# Side-chain recognition between a minibinder and an XRE family transcriptional regulator

The target is an XRE family transcriptional regulator, or possibly one domain of it. Its binding site is largely helical, with adjoining loops and a short stretch of strand, and mixes hydrophobic surface with charged side chains.

Target sequence: MEPDLHSWAVGERRNVLDLADVLGVSPEVYLAEPASLVPAPQDYVSRAPLEEFEQADWITLHADLMSYVADYAIRKHGARWNVADDPTAPRGYRYVVEAIGRDGQTRQLGPLRAVAREIVDLPIEITRMLAGAELTLGLASGVLPATHSPTGPTTTR

The binder has 66 residues, with two helices followed by a long C-terminal loop.

Starting binder sequence: MNSNVPLTPEDEEILAKMLKEFDEVLELFKSGKIKSYKEFYKAFFAVLDKYMNNTPYFPRSDPWQR

Here is the predicted structure of the unmutated complex.
Amino acid sequence: MEPDLHSWAVGERRNVLDLADVLGVSPEVYLAEPASLVPAPQDYVSRAPLEEFEQADWITLHADLMSYVADYAIRKHGARWNVADDPTAPRGYRYVVEAIGRDGQTRQLGPLRAVAREIVDLPIEITRMLAGAELTLGLASGVLPATHSPTGPTTTR
Amino acid sequence: MNSNVPLTPEDEEILAKMLKEFDEVLELFKSGKIKSYKEFYKAFFAVLDKYMNNTPYFPRSDPWQR
């Protein structure tokens, strides 16, 4: 299947609005302030019995958090979805979020990888996940080290 | 995935492979062959990273309602 960026972007926005609705955050509140969604996922992941999760639970958690990370960057910072080549993917491409960083350079974010960077090291902090995405896109307030970070996780995958 | 994009036969095949690979990793964790959360999660994410970045759908549960 060739990429269909428009359908992807529409579906991802719809997914985050559905997530907000399930969590009791109206579309109007969410769209006005995407950070309004933070407390409910945070409460859930703080109490979730992750060691008891089944396959669909893990898939749902990642899909929903991925949609949120991406939409947060879009809504707050004017980021956008785009398509990147990926020869290792089954279809040869992946969807990415990109923005013009504070330094004027275009930067890309794999939002699923932003989720994974947070989930791999418990406990999960939703605000830290979002801040990591902003850092990757060059949208942090300039709280970077005085020199370019030499690795690795700053250019986190 | 809350995409309205219809599943093609190719999409169904990719989804089936993804779900099988997930089950294999989950079984390694449940059987004790993978003992640490971090090791489990790295193996599990390798499957996600391969498949989810370009597939507009996947099975859902309702974990947020627990």

Every structure and binding verdict here comes from computation, not from experiment. Each round edits the current lead, the best design so far, and residues belong to the binder unless marked as the target's.

## Round 1: p.Phe44Tyr/p.Phe58Val/p.Ser61Thr

Scoring p.Phe44Tyr/p.Phe58Val/p.Ser61Thr suggests essentially unchanged predicted binding. Tyr44 still lies against target Trp58 and His62, and adds a hydrogen bond to the backbone of target Ile59. Val58 loses touch with target Ile59 and Ala63, while Thr61 gives up the hydrogen bond to target Asp57. Gains and losses may cancel, and the starting design remains the current lead.

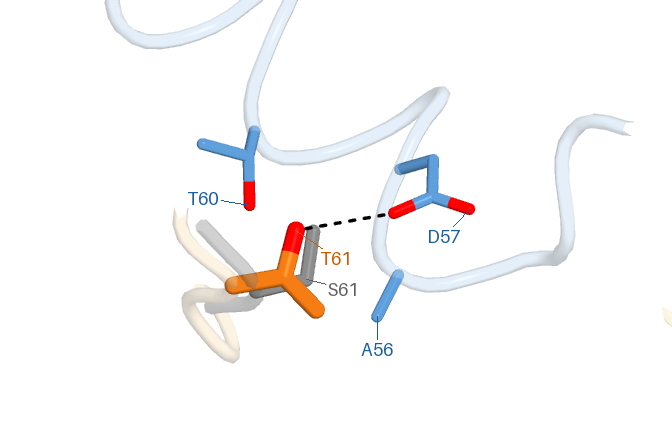
The p.Ser61Thr edit, old side chain gray and new orange, with target Ala56, Asp57 and Thr60 in blue. Each close-up shows one of several predicted models, with close polar atoms joined by dashes; some don't hold up in repeat predictions, and the text doesn't count them.

## Round 2: p.Phe44Asn/p.Pro63Ile

As a result of p.Phe44Asn/p.Pro63Ile, predicted affinity is gained. In the C-terminal loop, Ile63 keeps proline's contacts with target Tyr44 and Thr60 and also reaches target Phe53, Asp57 and Leu61. In the second helix, Asn44 trades aromatic packing for a hydrogen bond to target Gln55. The branched isoleucine plausibly fills its site better, though this round cannot separate the edits. Both are carried forward.

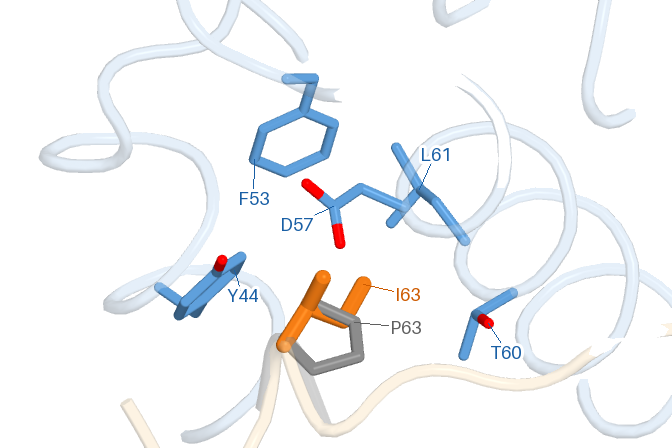
The p.Pro63Ile edit with target Tyr44, Phe53, Asp57, Thr60 and Leu61.

## Round 3: p.Tyr41Leu/p.Arg60Asp/p.Trp64Phe

Built from the current lead, the p.Tyr41Leu/p.Arg60Asp/p.Trp64Phe variant is predicted to be neither stronger nor weaker. Leu41 retains target Trp58 and Val120 but loses target His62 and Ile119, and Asp60 cannot form arginine's salt bridge to target Asp64. Phe64 loses a hydrogen bond yet preserves tryptophan's packing, suggesting that a smaller aromatic ring can serve. The contacts do not explain why the losses cost so little. The edits are set aside.

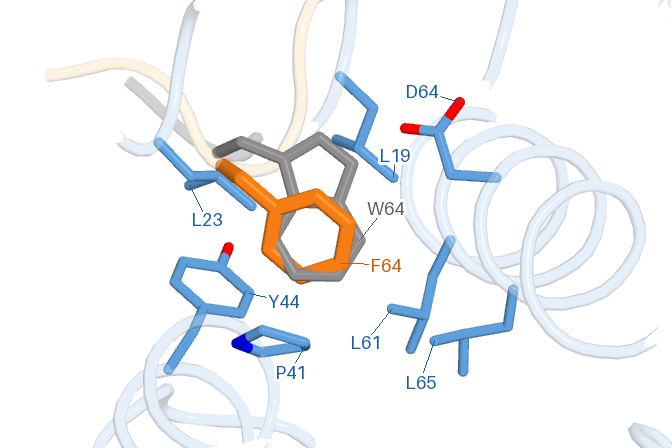
The p.Trp64Phe edit with target Leu19, Leu23, Pro41, Tyr44, Leu61, Asp64 and Leu65.

## Round 4: p.Phe22Trp/p.Phe40Met/p.Lys50Glu

Modelling p.Phe22Trp/p.Phe40Met/p.Lys50Glu suggests about the same binding. Trp22 and Met40 both gain contact with target Trp58, and Glu50 settles against target Pro90. Meanwhile Ile14 loses target Pro90 and Arg91, so packing may simply be redistributed. The current lead stands.

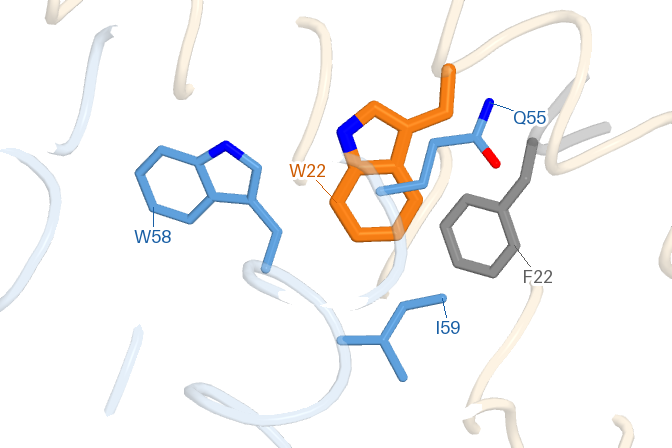
The p.Phe22Trp edit with target Gln55, Trp58 and Ile59.

## Round 5: p.Phe22Ser/p.Tyr51Ile/p.Pro56Val

With p.Phe22Ser/p.Tyr51Ile/p.Pro56Val, computed affinity rises. Ser22, in the first helix, still touches target Gln55 but no longer target Ile59. Ile51 loses target Pro90, and Val56 rests on target Trp8, which proline only grazed. Elsewhere, Leu26 gains packing and Lys30 a salt bridge, both with target Glu54. A smaller residue at 22 may let the helix settle differently, but no edit is isolated here. All three are carried forward.

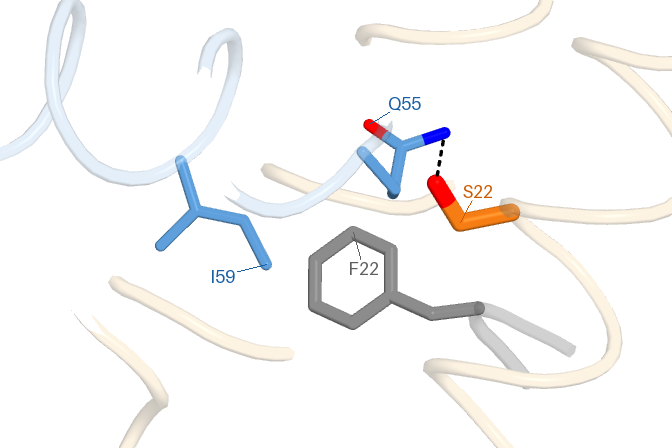
The p.Phe22Ser edit with target Gln55 and Ile59.

## Round 6: p.Met1Phe/p.Asp23Pro/p.Phe58Leu

The p.Met1Phe/p.Asp23Pro/p.Phe58Leu variant is predicted to bind far more weakly than the current lead. Positions 1 and 23 lose only marginal contacts, and Leu58 still meets target Ile59. However, the binder shifts on the target, and Leu26 and Lys30 let go of target Glu54. Proline lacks the amide hydrogen that helical bonding needs, so a disturbed first helix is a reasonable but unproven explanation. The edits are dropped.

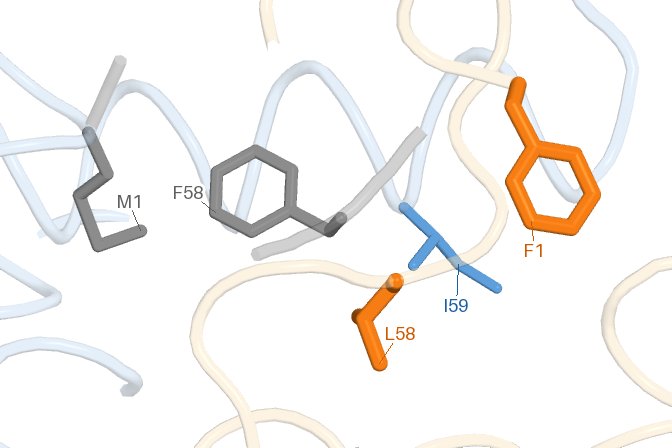
The p.Met1Phe/p.Phe58Leu edits with target Ile59, the previous binder superimposed on the variant.

## Round 7: p.Leu26Asn/p.Phe45Tyr

Scoring p.Leu26Asn/p.Phe45Tyr predicts poorer binding. Leu26 lay against target Glu54 and Gln55, whereas polar Asn26 only skims the surface. Tyr45 keeps target Leu112 and Ala116 but loses target His62 and Arg113, perhaps because its hydroxyl is hard to accommodate. Asp49 also loses its salt bridge to target Arg113, and Asn53 its backbone pairing with target Tyr95. Either edit could be responsible, and neither is kept.

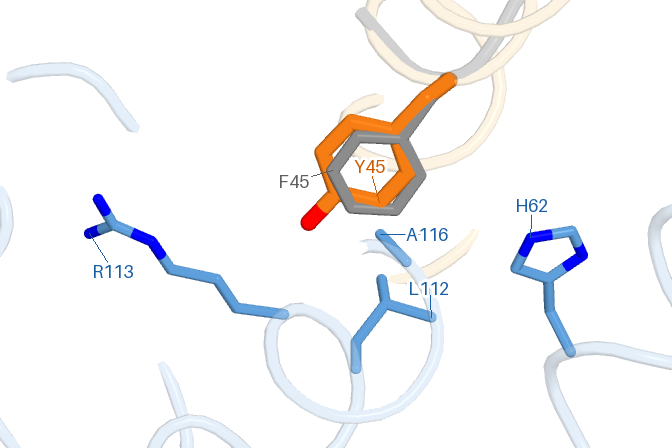
The p.Phe45Tyr edit with target His62, Leu112, Arg113 and Ala116.

## Round 8: p.Asp11Glu

As a result of p.Asp11Glu, predicted affinity is neither gained nor lost. The longer acid preserves the first helix's salt bridge to target Arg91 and adds some packing there, while Asp49 loses its bridge to target Arg94. Either acid appears to suit position 11, and Asp11 stays.

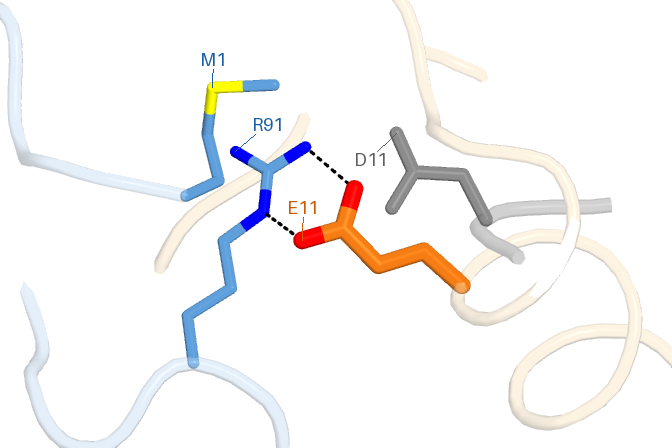
The p.Asp11Glu edit with target Met1 and Arg91.

## Round 9: p.Ile51Tyr

Made from the current lead, the p.Ile51Tyr variant is the stronger predicted binder. Ile51 had no stable partner, whereas the restored tyrosine lies against target Pro90, and Glu10 gains a salt bridge to target Arg91. Aromatic faces pair well with proline rings, which probably contributes. The result also suggests that round 5 improved despite its edit at this position. Tyr51 is carried forward.

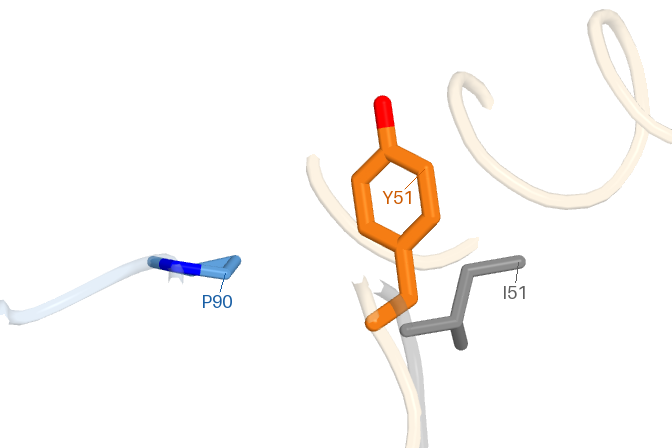
The p.Ile51Tyr edit with target Pro90.

## Round 10: p.Ser3Arg

Modelling p.Ser3Arg suggests unchanged binding. Where serine made no lasting contact, Arg3 hydrogen-bonds to target Asn15, touches target Asp18 and forms a salt bridge with target Asp64. Polar contacts from a presumably mobile terminus may barely repay the cost of ordering it and displacing water. Ser3 stays.

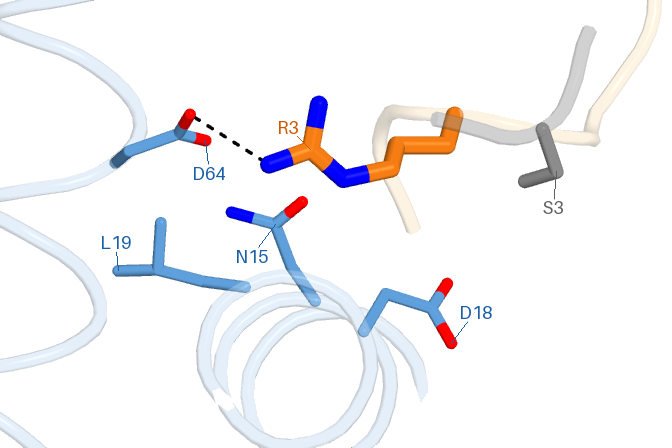
The p.Ser3Arg edit with target Asn15, Asp18, Leu19 and Asp64.

## Round 11: p.Glu10Gln/p.Tyr41Trp/p.Trp64Leu

As a result of p.Glu10Gln/p.Tyr41Trp/p.Trp64Leu, much predicted affinity is lost. Neutral Gln10 forfeits the salt bridge to target Arg91, and Trp41 loses the hydrogen bond to target His62 along with packing on target Ala116 and Val120. Leu64 reaches only target Val22, Leu23 and Tyr44, leaving much of tryptophan's site uncovered. Since round 3 tolerates losing the hydrogen bonds at 41 and 64, lost packing or charge is the likelier cause. None of the edits is kept.

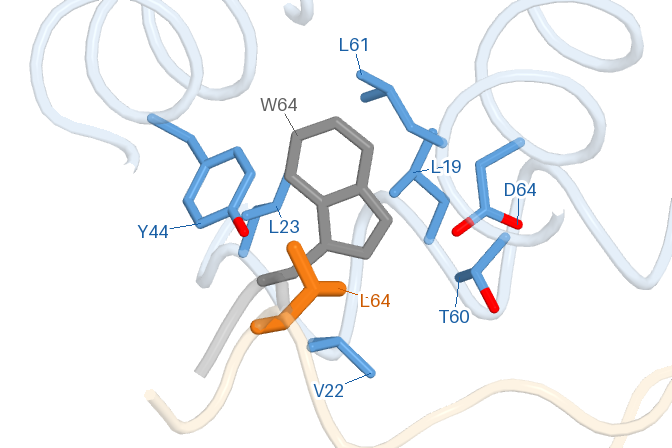
The p.Trp64Leu edit with target Leu19, Val22, Leu23, Tyr44, Thr60, Leu61 and Asp64.

## Round 12: p.Ser3Arg/p.Asn44Phe

The p.Ser3Arg/p.Asn44Phe variant is computed to be neither stronger nor weaker than the current lead. Arg3 finds no steady partner this time, and Phe44 rests on target Trp58, which asparagine only brushed. Position 44 thus looks permissive, pointing indirectly to Ile63 as the source of the gain in round 2. The current lead is retained.

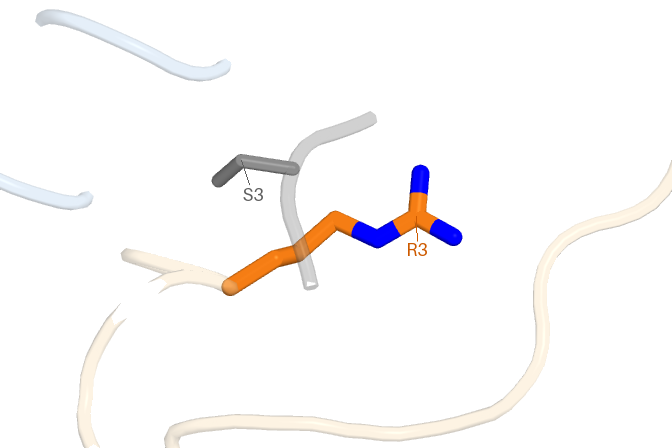
The p.Ser3Arg edit with the previous binder superimposed and no target residue close enough to draw.

## Round 13: p.Val56Pro

Scoring p.Val56Pro predicts about the same binding. In the current lead, Val56 no longer holds a steady target contact, and proline merely grazes target Trp8. This loop position seems to contribute little, leaving Ser22 the likeliest source of the gain in round 5. Val56 stays.

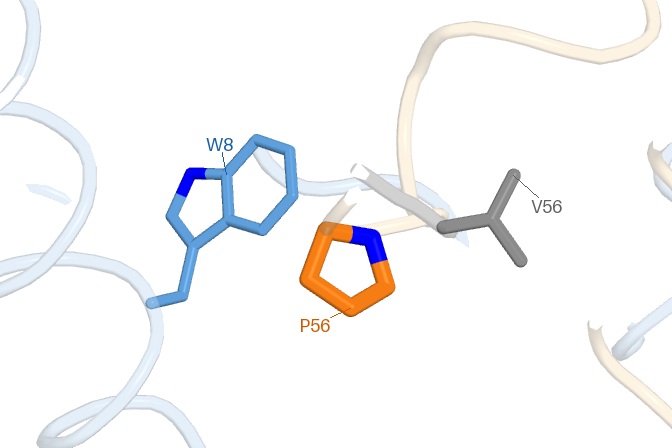
The p.Val56Pro edit with target Trp8.

## Round 14: p.Ser3Arg/p.Lys50Arg/p.Phe58His

With p.Ser3Arg/p.Lys50Arg/p.Phe58His, expected affinity is neither gained nor lost. Arg3 is unengaged, Arg50 skims target Thr88, Ala89 and Pro90 as lysine did, and His58 takes over phenylalanine's contact with target Ile59. The interface is effectively the same, and the edits are set aside.

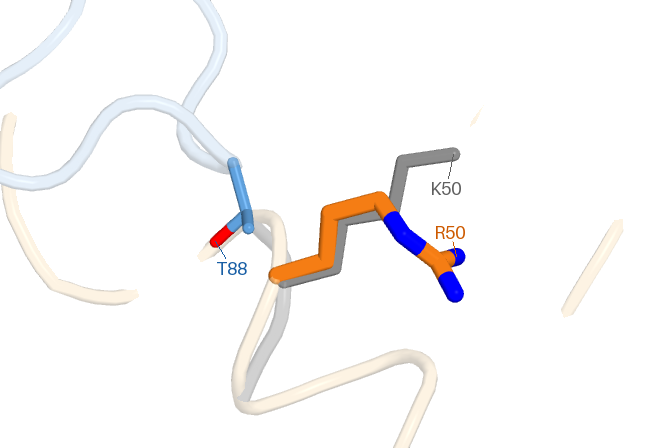
The p.Lys50Arg edit with target Thr88.

## Round 15: p.Glu10Gly/p.Phe29Leu/p.Phe40Ile

Built from the current lead, the p.Glu10Gly/p.Phe29Leu/p.Phe40Ile variant is by far the weaker predicted binder. Gly10 loses the salt bridge to target Arg91 and the hydrogen bond to the backbone of target Met1, and glycine may also loosen the helix. Leu29 and Ile40 no longer reach target Glu51 and Trp58, respectively. As in round 11, a large decline accompanies the removal of Glu10, but the missing rings could matter as much. The edits are dropped.

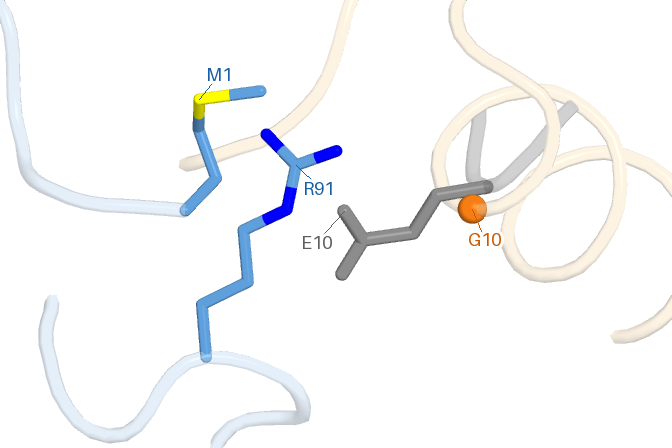
The p.Glu10Gly edit with target Met1 and Arg91.

## Round 16: p.Ser3Arg/p.Lys50Arg

Modelling p.Ser3Arg/p.Lys50Arg suggests unchanged binding. Arg3, like serine, has no stable partner, and Arg50 remains at the fringe of target Thr88, Ala89 and Pro90. Arginine apparently offers little at these peripheral positions, and neither edit is kept.

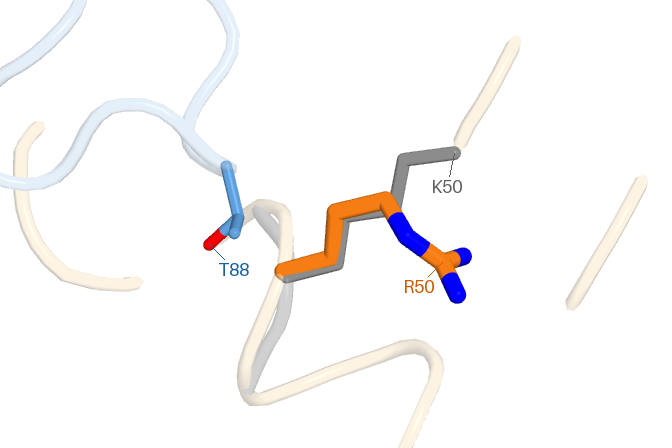
The p.Lys50Arg edit beside target Thr88.

## What this target wants from a binder

The best design is the round 9 variant, which differs from the start by p.Phe22Ser/p.Phe44Asn/p.Pro56Val/p.Pro63Ile. It is predicted to bind far better than the start, with a confidently modelled interface.

Final binder sequence: MNSNVPLTPEDEEILAKMLKESDEVLELFKSGKIKSYKEFYKANFAVLDKYMNNTVYFPRSDIWQR

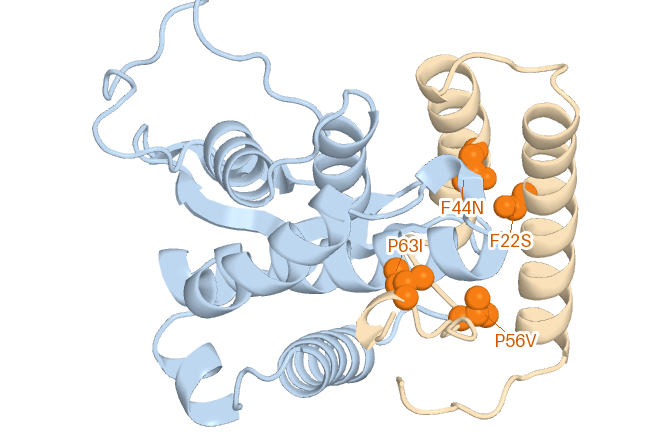
The final complex, target pale blue and binder pale orange, with side chains that differ from the start as orange spheres.

Along the second helix, the predictions favor hydrophobic packing: Phe40 on target Trp58, Phe45 against target His62, Leu112 and Ala116, and Tyr51 on target Pro90. Of these, only Tyr51 is supported by an isolated edit. Tyr41 makes broad contacts, although a variant with leucine there holds level.

On the first helix, they favor acids at 10 and 11 facing target Arg91, probably a small residue at 22, and nonpolar Leu26 and Phe29 near target Glu54 and Glu51. In the C-terminal loop, they favor a branched hydrophobe at 63 and an aromatic ring at 64, both against target Tyr44 and Leu61.

Positions 3, 44, 50 and 56 appear tolerant, and extra contacts there bring no evident reward. The changes to avoid, each seen only in combination, are proline within the first helix, loss of the charge at 10, added polarity at 26 or 45, and aliphatic replacements for the rings at 29, 40 and 64.